# Designing a minibinder against YvkB

The target is YvkB from Schleiferilactobacillus.

Target sequence: MGNNDDLQLFRDAHLLDDMTPKQVSILAAAIDVFAENGYANSSTKEIARRAGVAEGNIFSTFTNKRGLLHAIIDPVRESLFPRAMDELVKYKLATKYATLREFLDNIIRDRIDYLRNNQKVIKIFVAELFYDQSLRRQFVKKFPVAYWLQFDRQFIHLKHLGQLVNWNNREIGAVMSGIIGEVFFGYLFFGQPLSDKTVQNTINTLVDVLTPHEA

Starting binder: MTDEEFRKLTREFVKDVAKNKGKNPKKEFLKFFKKVVKKSKKPSPKLLKRAIFQGKLVIFLAKYFLS

All structures and binding outcomes here are computed predictions, and none has been measured in an experiment.

## Helix contacts and the binder's tail

Round 1 combines R7T in binder helix 1 with K49W in helix 3, and is predicted to weaken binding greatly. In the starting design, R7 forms a salt bridge with target E182, while K49 only grazes target F190. Threonine cannot supply that charge, and tryptophan adds considerable bulk. The variant cannot be placed reliably on the target, however, so the cause is unresolved. The starting design remains the incumbent, the best design so far.

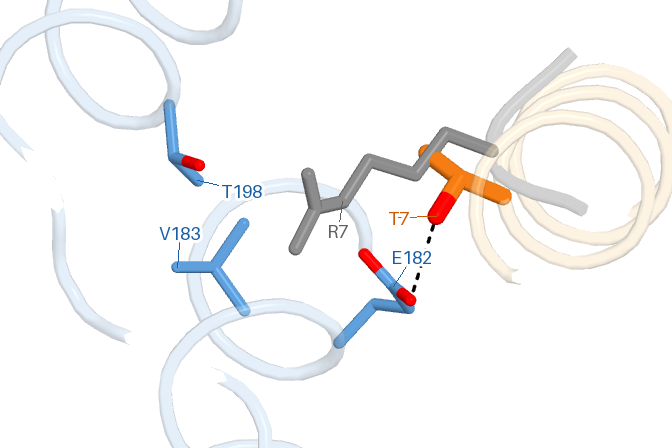
R7T near target E182, V183 and T198, with the old side chain in gray, the new one in orange and the target's residues in blue. Only one of the repeated predictions is pictured each time, with dashes for its possible hydrogen bonds; the description keeps to bonds found in a majority of the models.

Round 2 makes the edit L66Q in the binder's tail, which comes out behind in the prediction and is discarded. Leucine lies against target R170, E171 and A174, whereas glutamine just brushes R170. Binder K19 gains contact with target W167, but binder K21 loses its salt bridge to E171. A nonpolar side chain probably suits the methyl group of A174 and the carbon stems of its charged neighbors.

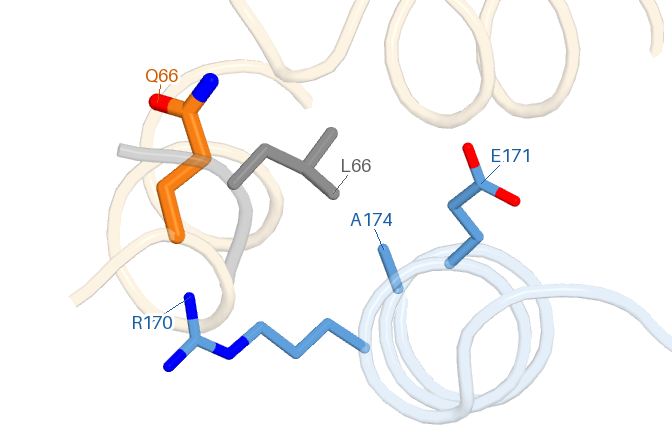
L66Q beside target R170, E171 and A174.

## Helix 3 along target G181 and F185

Round 3 pairs R7M with F53M and leaves predicted binding about the same, so neither is kept. In helix 1, M7 gives up the E182 salt bridge for glancing contacts. In helix 3, M53 retains the phenylalanine's contacts with target F189 and F190 and adds F130 and F185. The effects may offset each other, but the R7 salt bridge appears dispensable in this combination.

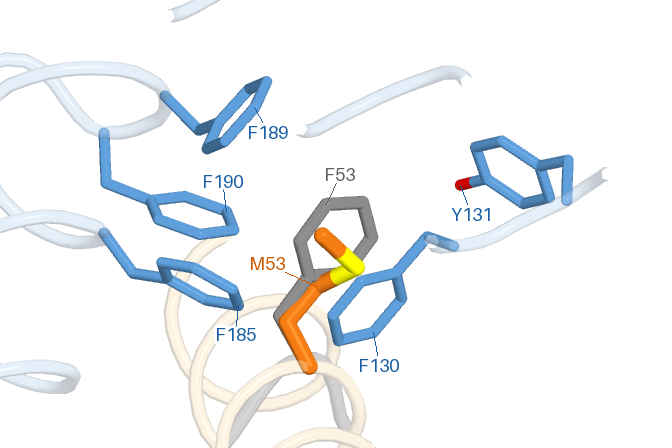
F53M among target F130, Y131, F185, F189 and F190.

In round 4, D3S and L57M come out level in the prediction. S3, in helix 1, turns a faint contact with target Q192 into a hydrogen bond. M57, in helix 3, meets target G181 and F185 as leucine does, and also reaches E182. Added contacts need not mean a better design, and the incumbent stands.

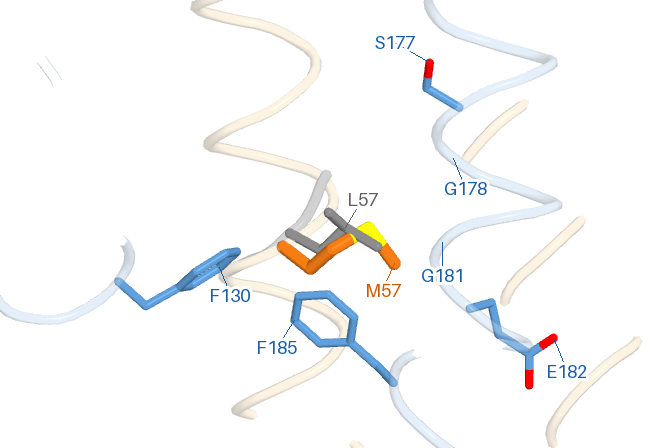
L57M near target S177, G181, E182 and F185.

Round 5 introduces F6R and Q54I, which together are expected to hurt badly and are dropped. Binder F6 and Q54 rest against target E182 from helices 1 and 3, respectively. Arginine might seem a natural partner for glutamate, but it replaces a nonpolar ring, while isoleucine removes an amide capable of hydrogen bonding. With no dependable model of the bound variant, neither edit can be singled out.

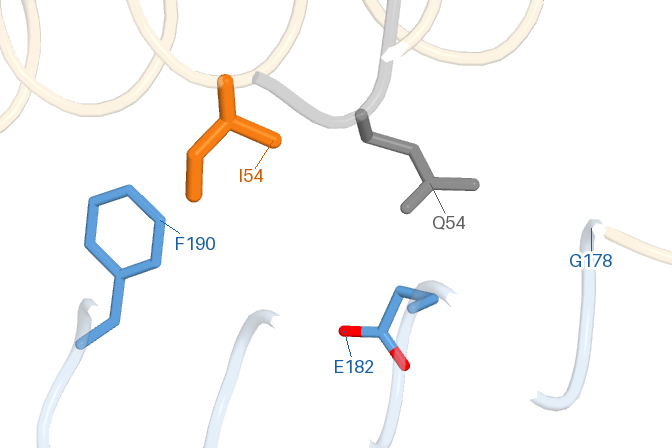
Q54I near target G178, E182 and F190, with the variant laid onto the earlier design's pose.

Round 6 tests L57F alone, and it is predicted to strengthen binding greatly. The ring keeps leucine's contacts with target G181 and F185 and extends to S177. Elsewhere, binder D3 settles against target Q192, and binder F65 loses contact with S177. Glycine has no side chain, so G181 probably leaves a hollow on the target helix that a broad ring fills well, with F185 as an aromatic neighbor. This variant becomes the incumbent.

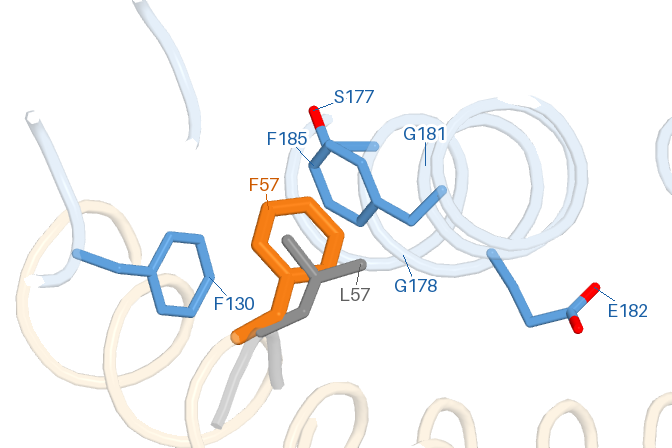
L57F beside target S177, G178, G181 and F185.

In round 7, F57T and F65M, both in helix 3, come out behind in the prediction. T57 reaches only target F185. M65 retains target W148, G173 and A174 but loses R170, including a backbone hydrogen bond. Binder R11 gains polar contacts, while binder K46 lets go of target F190. Removing either ring could explain the setback, and both phenylalanines stay.

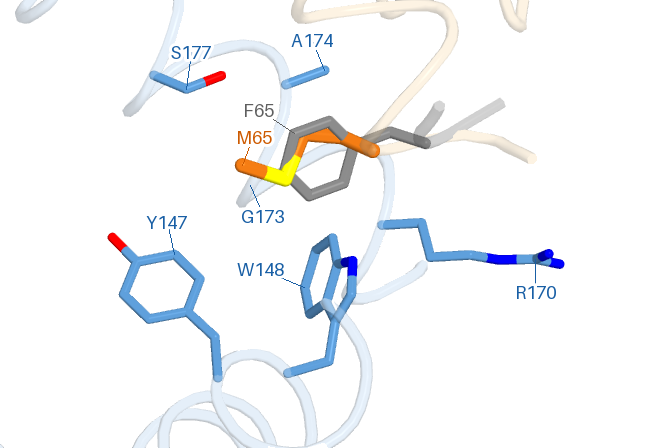
F65M near target W148, R170, G173 and A174.

## Target S177 and the flanks of the interface

Round 8 combines D3N with L61K and is predicted to weaken binding sharply. N3 removes a negative charge near target E182 and hydrogen-bonds to Q192, both seemingly favorable changes. In helix 3, however, K61 barely reaches target S177, which leucine contacts well, and binder Y64 and F65 lose target W148 and R170, respectively. A poorly accommodated lysine charge is a plausible cause, though the pairing prevents a firm assignment. Neither edit is kept.

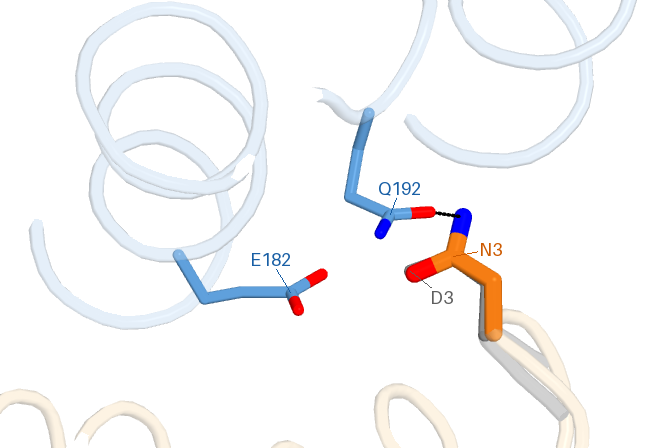
D3N beside target E182 and Q192.

Round 9 tries L61Y, which is expected to hurt and is set aside. Tyrosine contacts target A174 as well as S177, but binder F57 loses target G181 and binder Y64 loses W148. The larger side chain may displace its neighbors, so the benefit of a ring at position 57 does not carry over to the next helical turn.

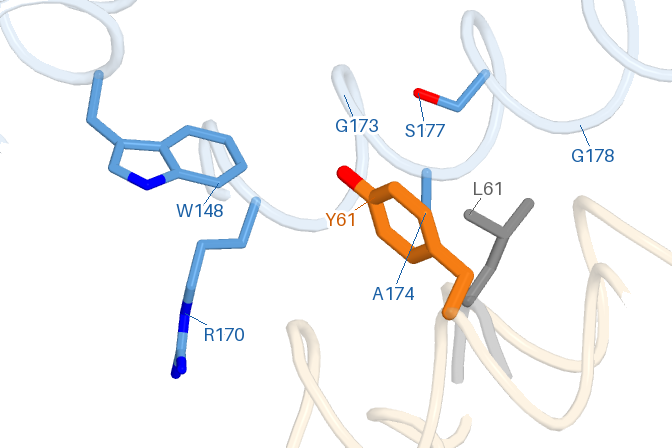
L61Y near target A174, S177 and G178.

Round 10 makes R11K in helix 1, with little change in predicted binding. Arginine lies against target I179 and T205 and hydrogen-bonds to T205. Lysine keeps the T205 contact without that bond and trades I179 for V209. Either long, positively charged side chain seems adequate, and the incumbent retains R11.

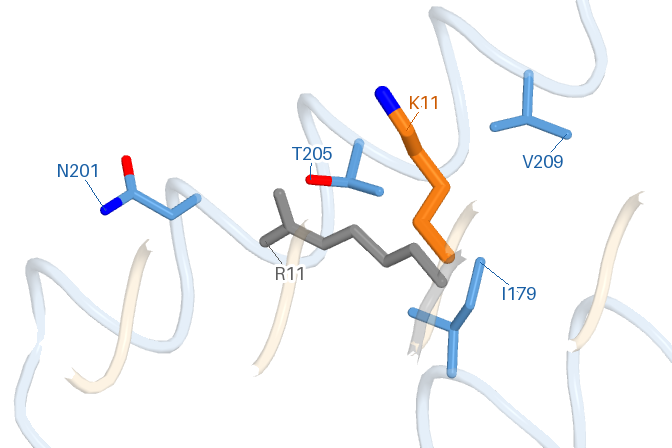
R11K among target I179, N201, T205 and V209.

Round 11 brings F60Y in helix 3, and the variant falls behind in the prediction. Phenylalanine contacts target R136 and V140, while tyrosine holds only R136. The added hydroxyl may be awkward to accommodate near the nonpolar valine, shifting the ring away. F60 stays.

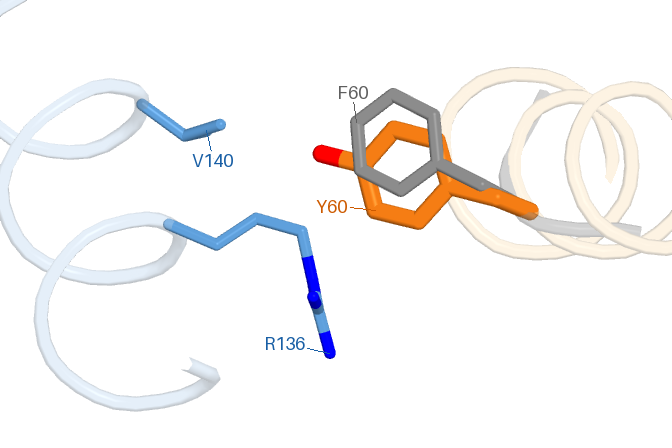
F60Y beside target R136 and V140.

In round 12, T10S and L61N come out ahead in the prediction. S10, in helix 1, has less contact with target E182 than threonine does. N61 replaces leucine's nonpolar contact with hydrogen bonds to target S177 and the backbone of A174. Binder Q54 also gains a hydrogen bond to the backbone of target G178, and binder F65 recovers S177. A compact, neutral amide may fit where lysine and tyrosine do not, although its contribution cannot be separated from that of T10S. Both edits enter the incumbent.

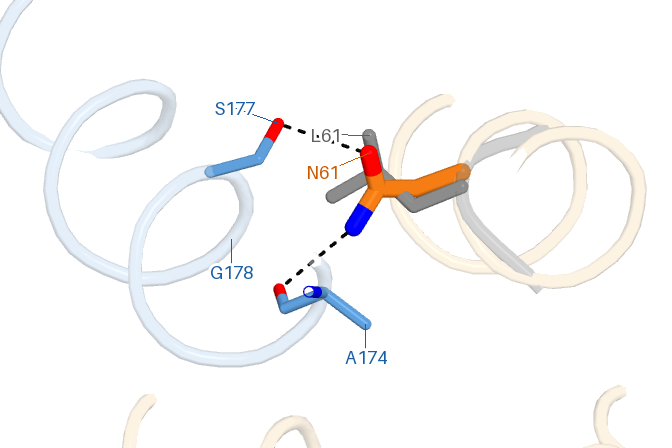
L61N beside target A174, S177 and G178.

## Helix 3 from target F190 to V140

Round 13 pairs K49Q with F57V, a combination expected to hurt severely and not retained. Position 49 only skims target F190 before and after. In the incumbent, F57 spans target S177, G178, G181 and F185, but valine reaches F185 alone, and binder N61 loses its hydrogen bonds. The contacts point toward F57V, without isolating it. Like threonine, valine is short, branches close to the backbone and probably leaves the hollow unfilled.

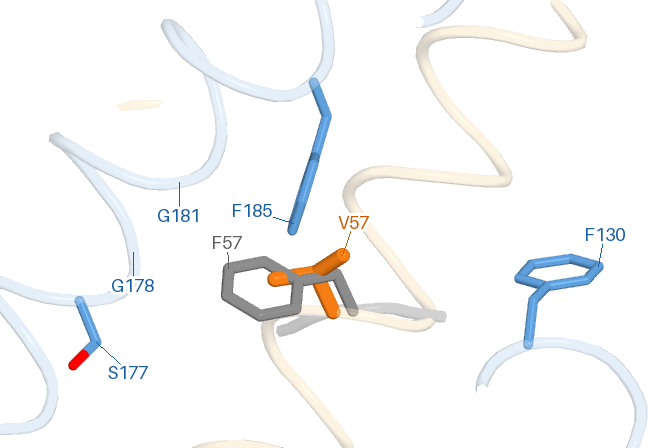
F57V near target S177, G178, G181 and F185.

Round 14 makes two conservative edits, R50K and Q54N, and they are predicted to weaken binding. K50 keeps target F190 but loses arginine's salt bridge to E182 and its contact with Q192. N54 loses the hydrogen bond to the G178 backbone and scarcely meets E182. Charge and polarity are preserved, which suggests that reach and geometry matter at one or both positions. The incumbent is unchanged.

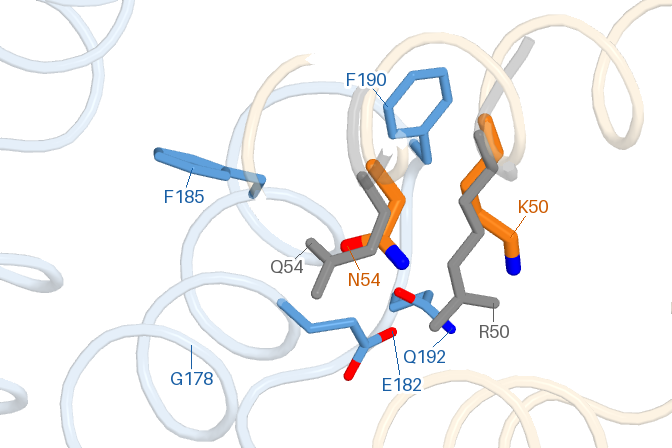
R50K and Q54N near target G178, E182, F190 and Q192.

Round 15 tests Y64F, which is expected neither to help nor to hurt. The ring stays against target V140 and adds F143, while the backbone hydrogen bond to R170 disappears, as does the bond from binder Q54 to target G178. The hydroxyl seems unnecessary, but removing it offers no advantage, so Y64 remains.

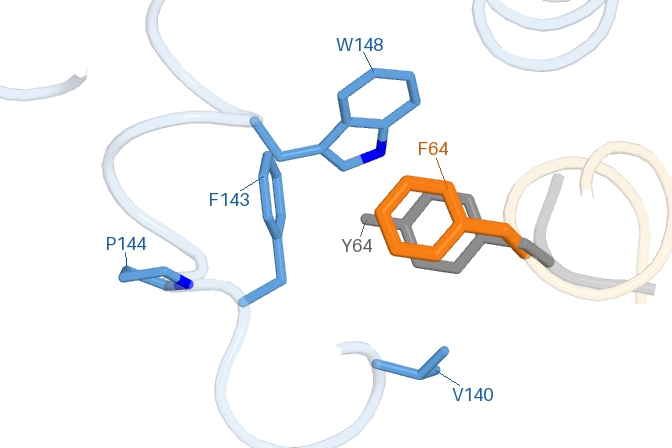
Y64F beside target V140, F143, P144 and W148.

## Target V209 and the binder's aromatic contacts

Round 16 combines K15L with E28I and is predicted to strengthen binding. In helix 1, K15 contacts target V209, and leucine reaches both V209 and V175. Exchanging a charged side chain for a nonpolar one plausibly suits these valines. Position 28, in helix 2, makes no lasting contact with the target in either form, but could act through the binder's own fold, so the credit cannot be divided. Both edits join the incumbent, even though binder N61 loses its bond to the target A174 backbone.

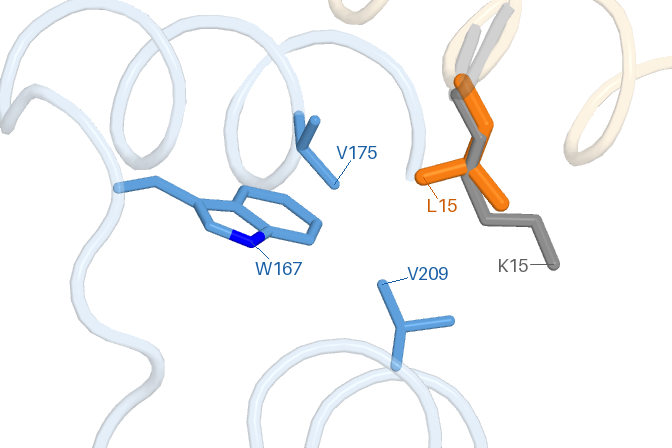
K15L near target W167, V175 and V209.

In round 17, F53L draws level with the incumbent in the prediction and is not adopted. Leucine contacts target F130, F185, F189 and F190, just as phenylalanine now does. Together with the methionine in round 3, this suggests that the target's aromatic cluster accepts a sizable hydrophobic side chain with or without a ring.

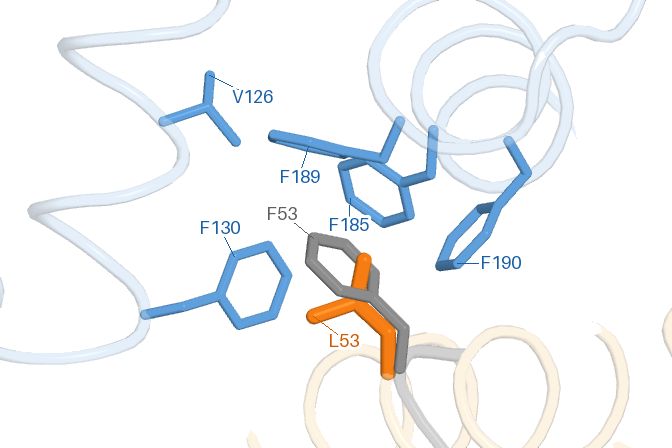
F53L among target V126, F130, F185, F189 and F190.

Round 18 tries F60W, and predicted binding is essentially unchanged. In this incumbent F60 rests only on target R136, and tryptophan does the same, while binder N61 regains its bond to target A174. Tolerance of the larger ring hints that size alone does not explain the tyrosine result, although the two edits are made on different incumbents. F60 is retained.

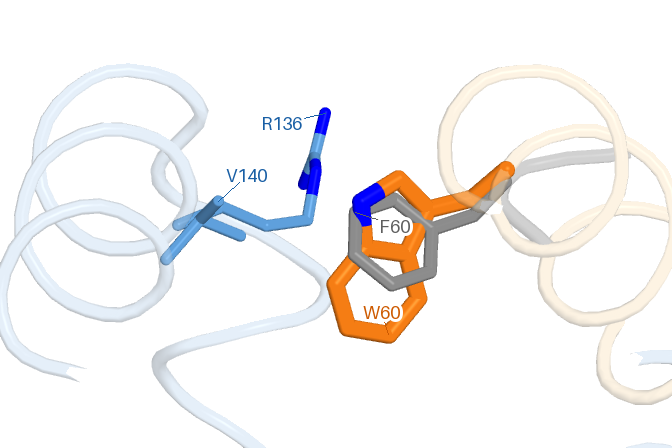
F60W beside target R136 and V140.

## The resulting design

The best design is the incumbent from round 16, carrying T10S, K15L, E28I, L57F and L61N. It comes out far ahead of the starting design in the prediction, and its interface is modelled with confidence.

Final binder: MTDEEFRKLSREFVLDVAKNKGKNPKKIFLKFFKKVVKKSKKPSPKLLKRAIFQGKFVIFNAKYFLS

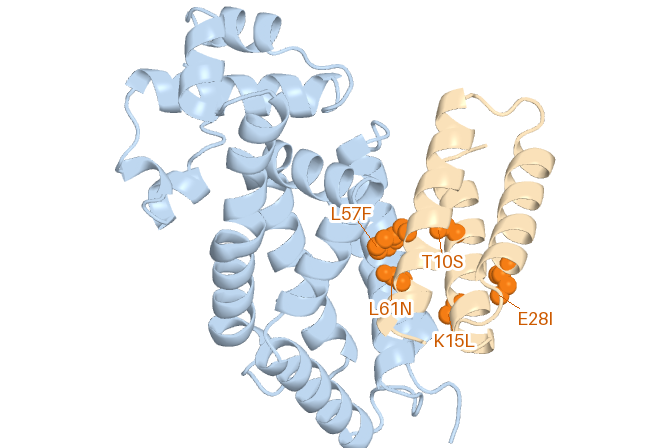
The whole final complex, with the target in pale blue, the binder in pale orange and the side chains that differ from the start as orange spheres.

## What YvkB asks of a binder

The predictions most clearly favor phenylalanine at binder position 57, covering target G181 between S177 and F185. Nearby, they favor a compact, neutral hydrogen-bonding residue at 61, facing target S177, and leucine at 15, against target V175 and V209. The evidence for those two is less direct, because each arrives with a second edit.

Around target E182, the preferred designs retain binder F6, R7, R50 and Q54, with the long polar side chains at 50 and 54 supplying a salt bridge and a hydrogen bond to the target backbone. Binder F65 and L66 provide nonpolar cover around target A174. There is more freedom at binder position 53, where phenylalanine, leucine and apparently methionine all serve. Position 11 accepts arginine or lysine, 60 accepts phenylalanine or tryptophan, and 64 accepts tyrosine or phenylalanine.

The predictions argue against tyrosine at binder positions 60 and 61 and glutamine at 66. Paired edits also counsel against short branched residues at 57, lysine at 61, shortening 50 and 54 together, and the combinations R7T with K49W and F6R with Q54I.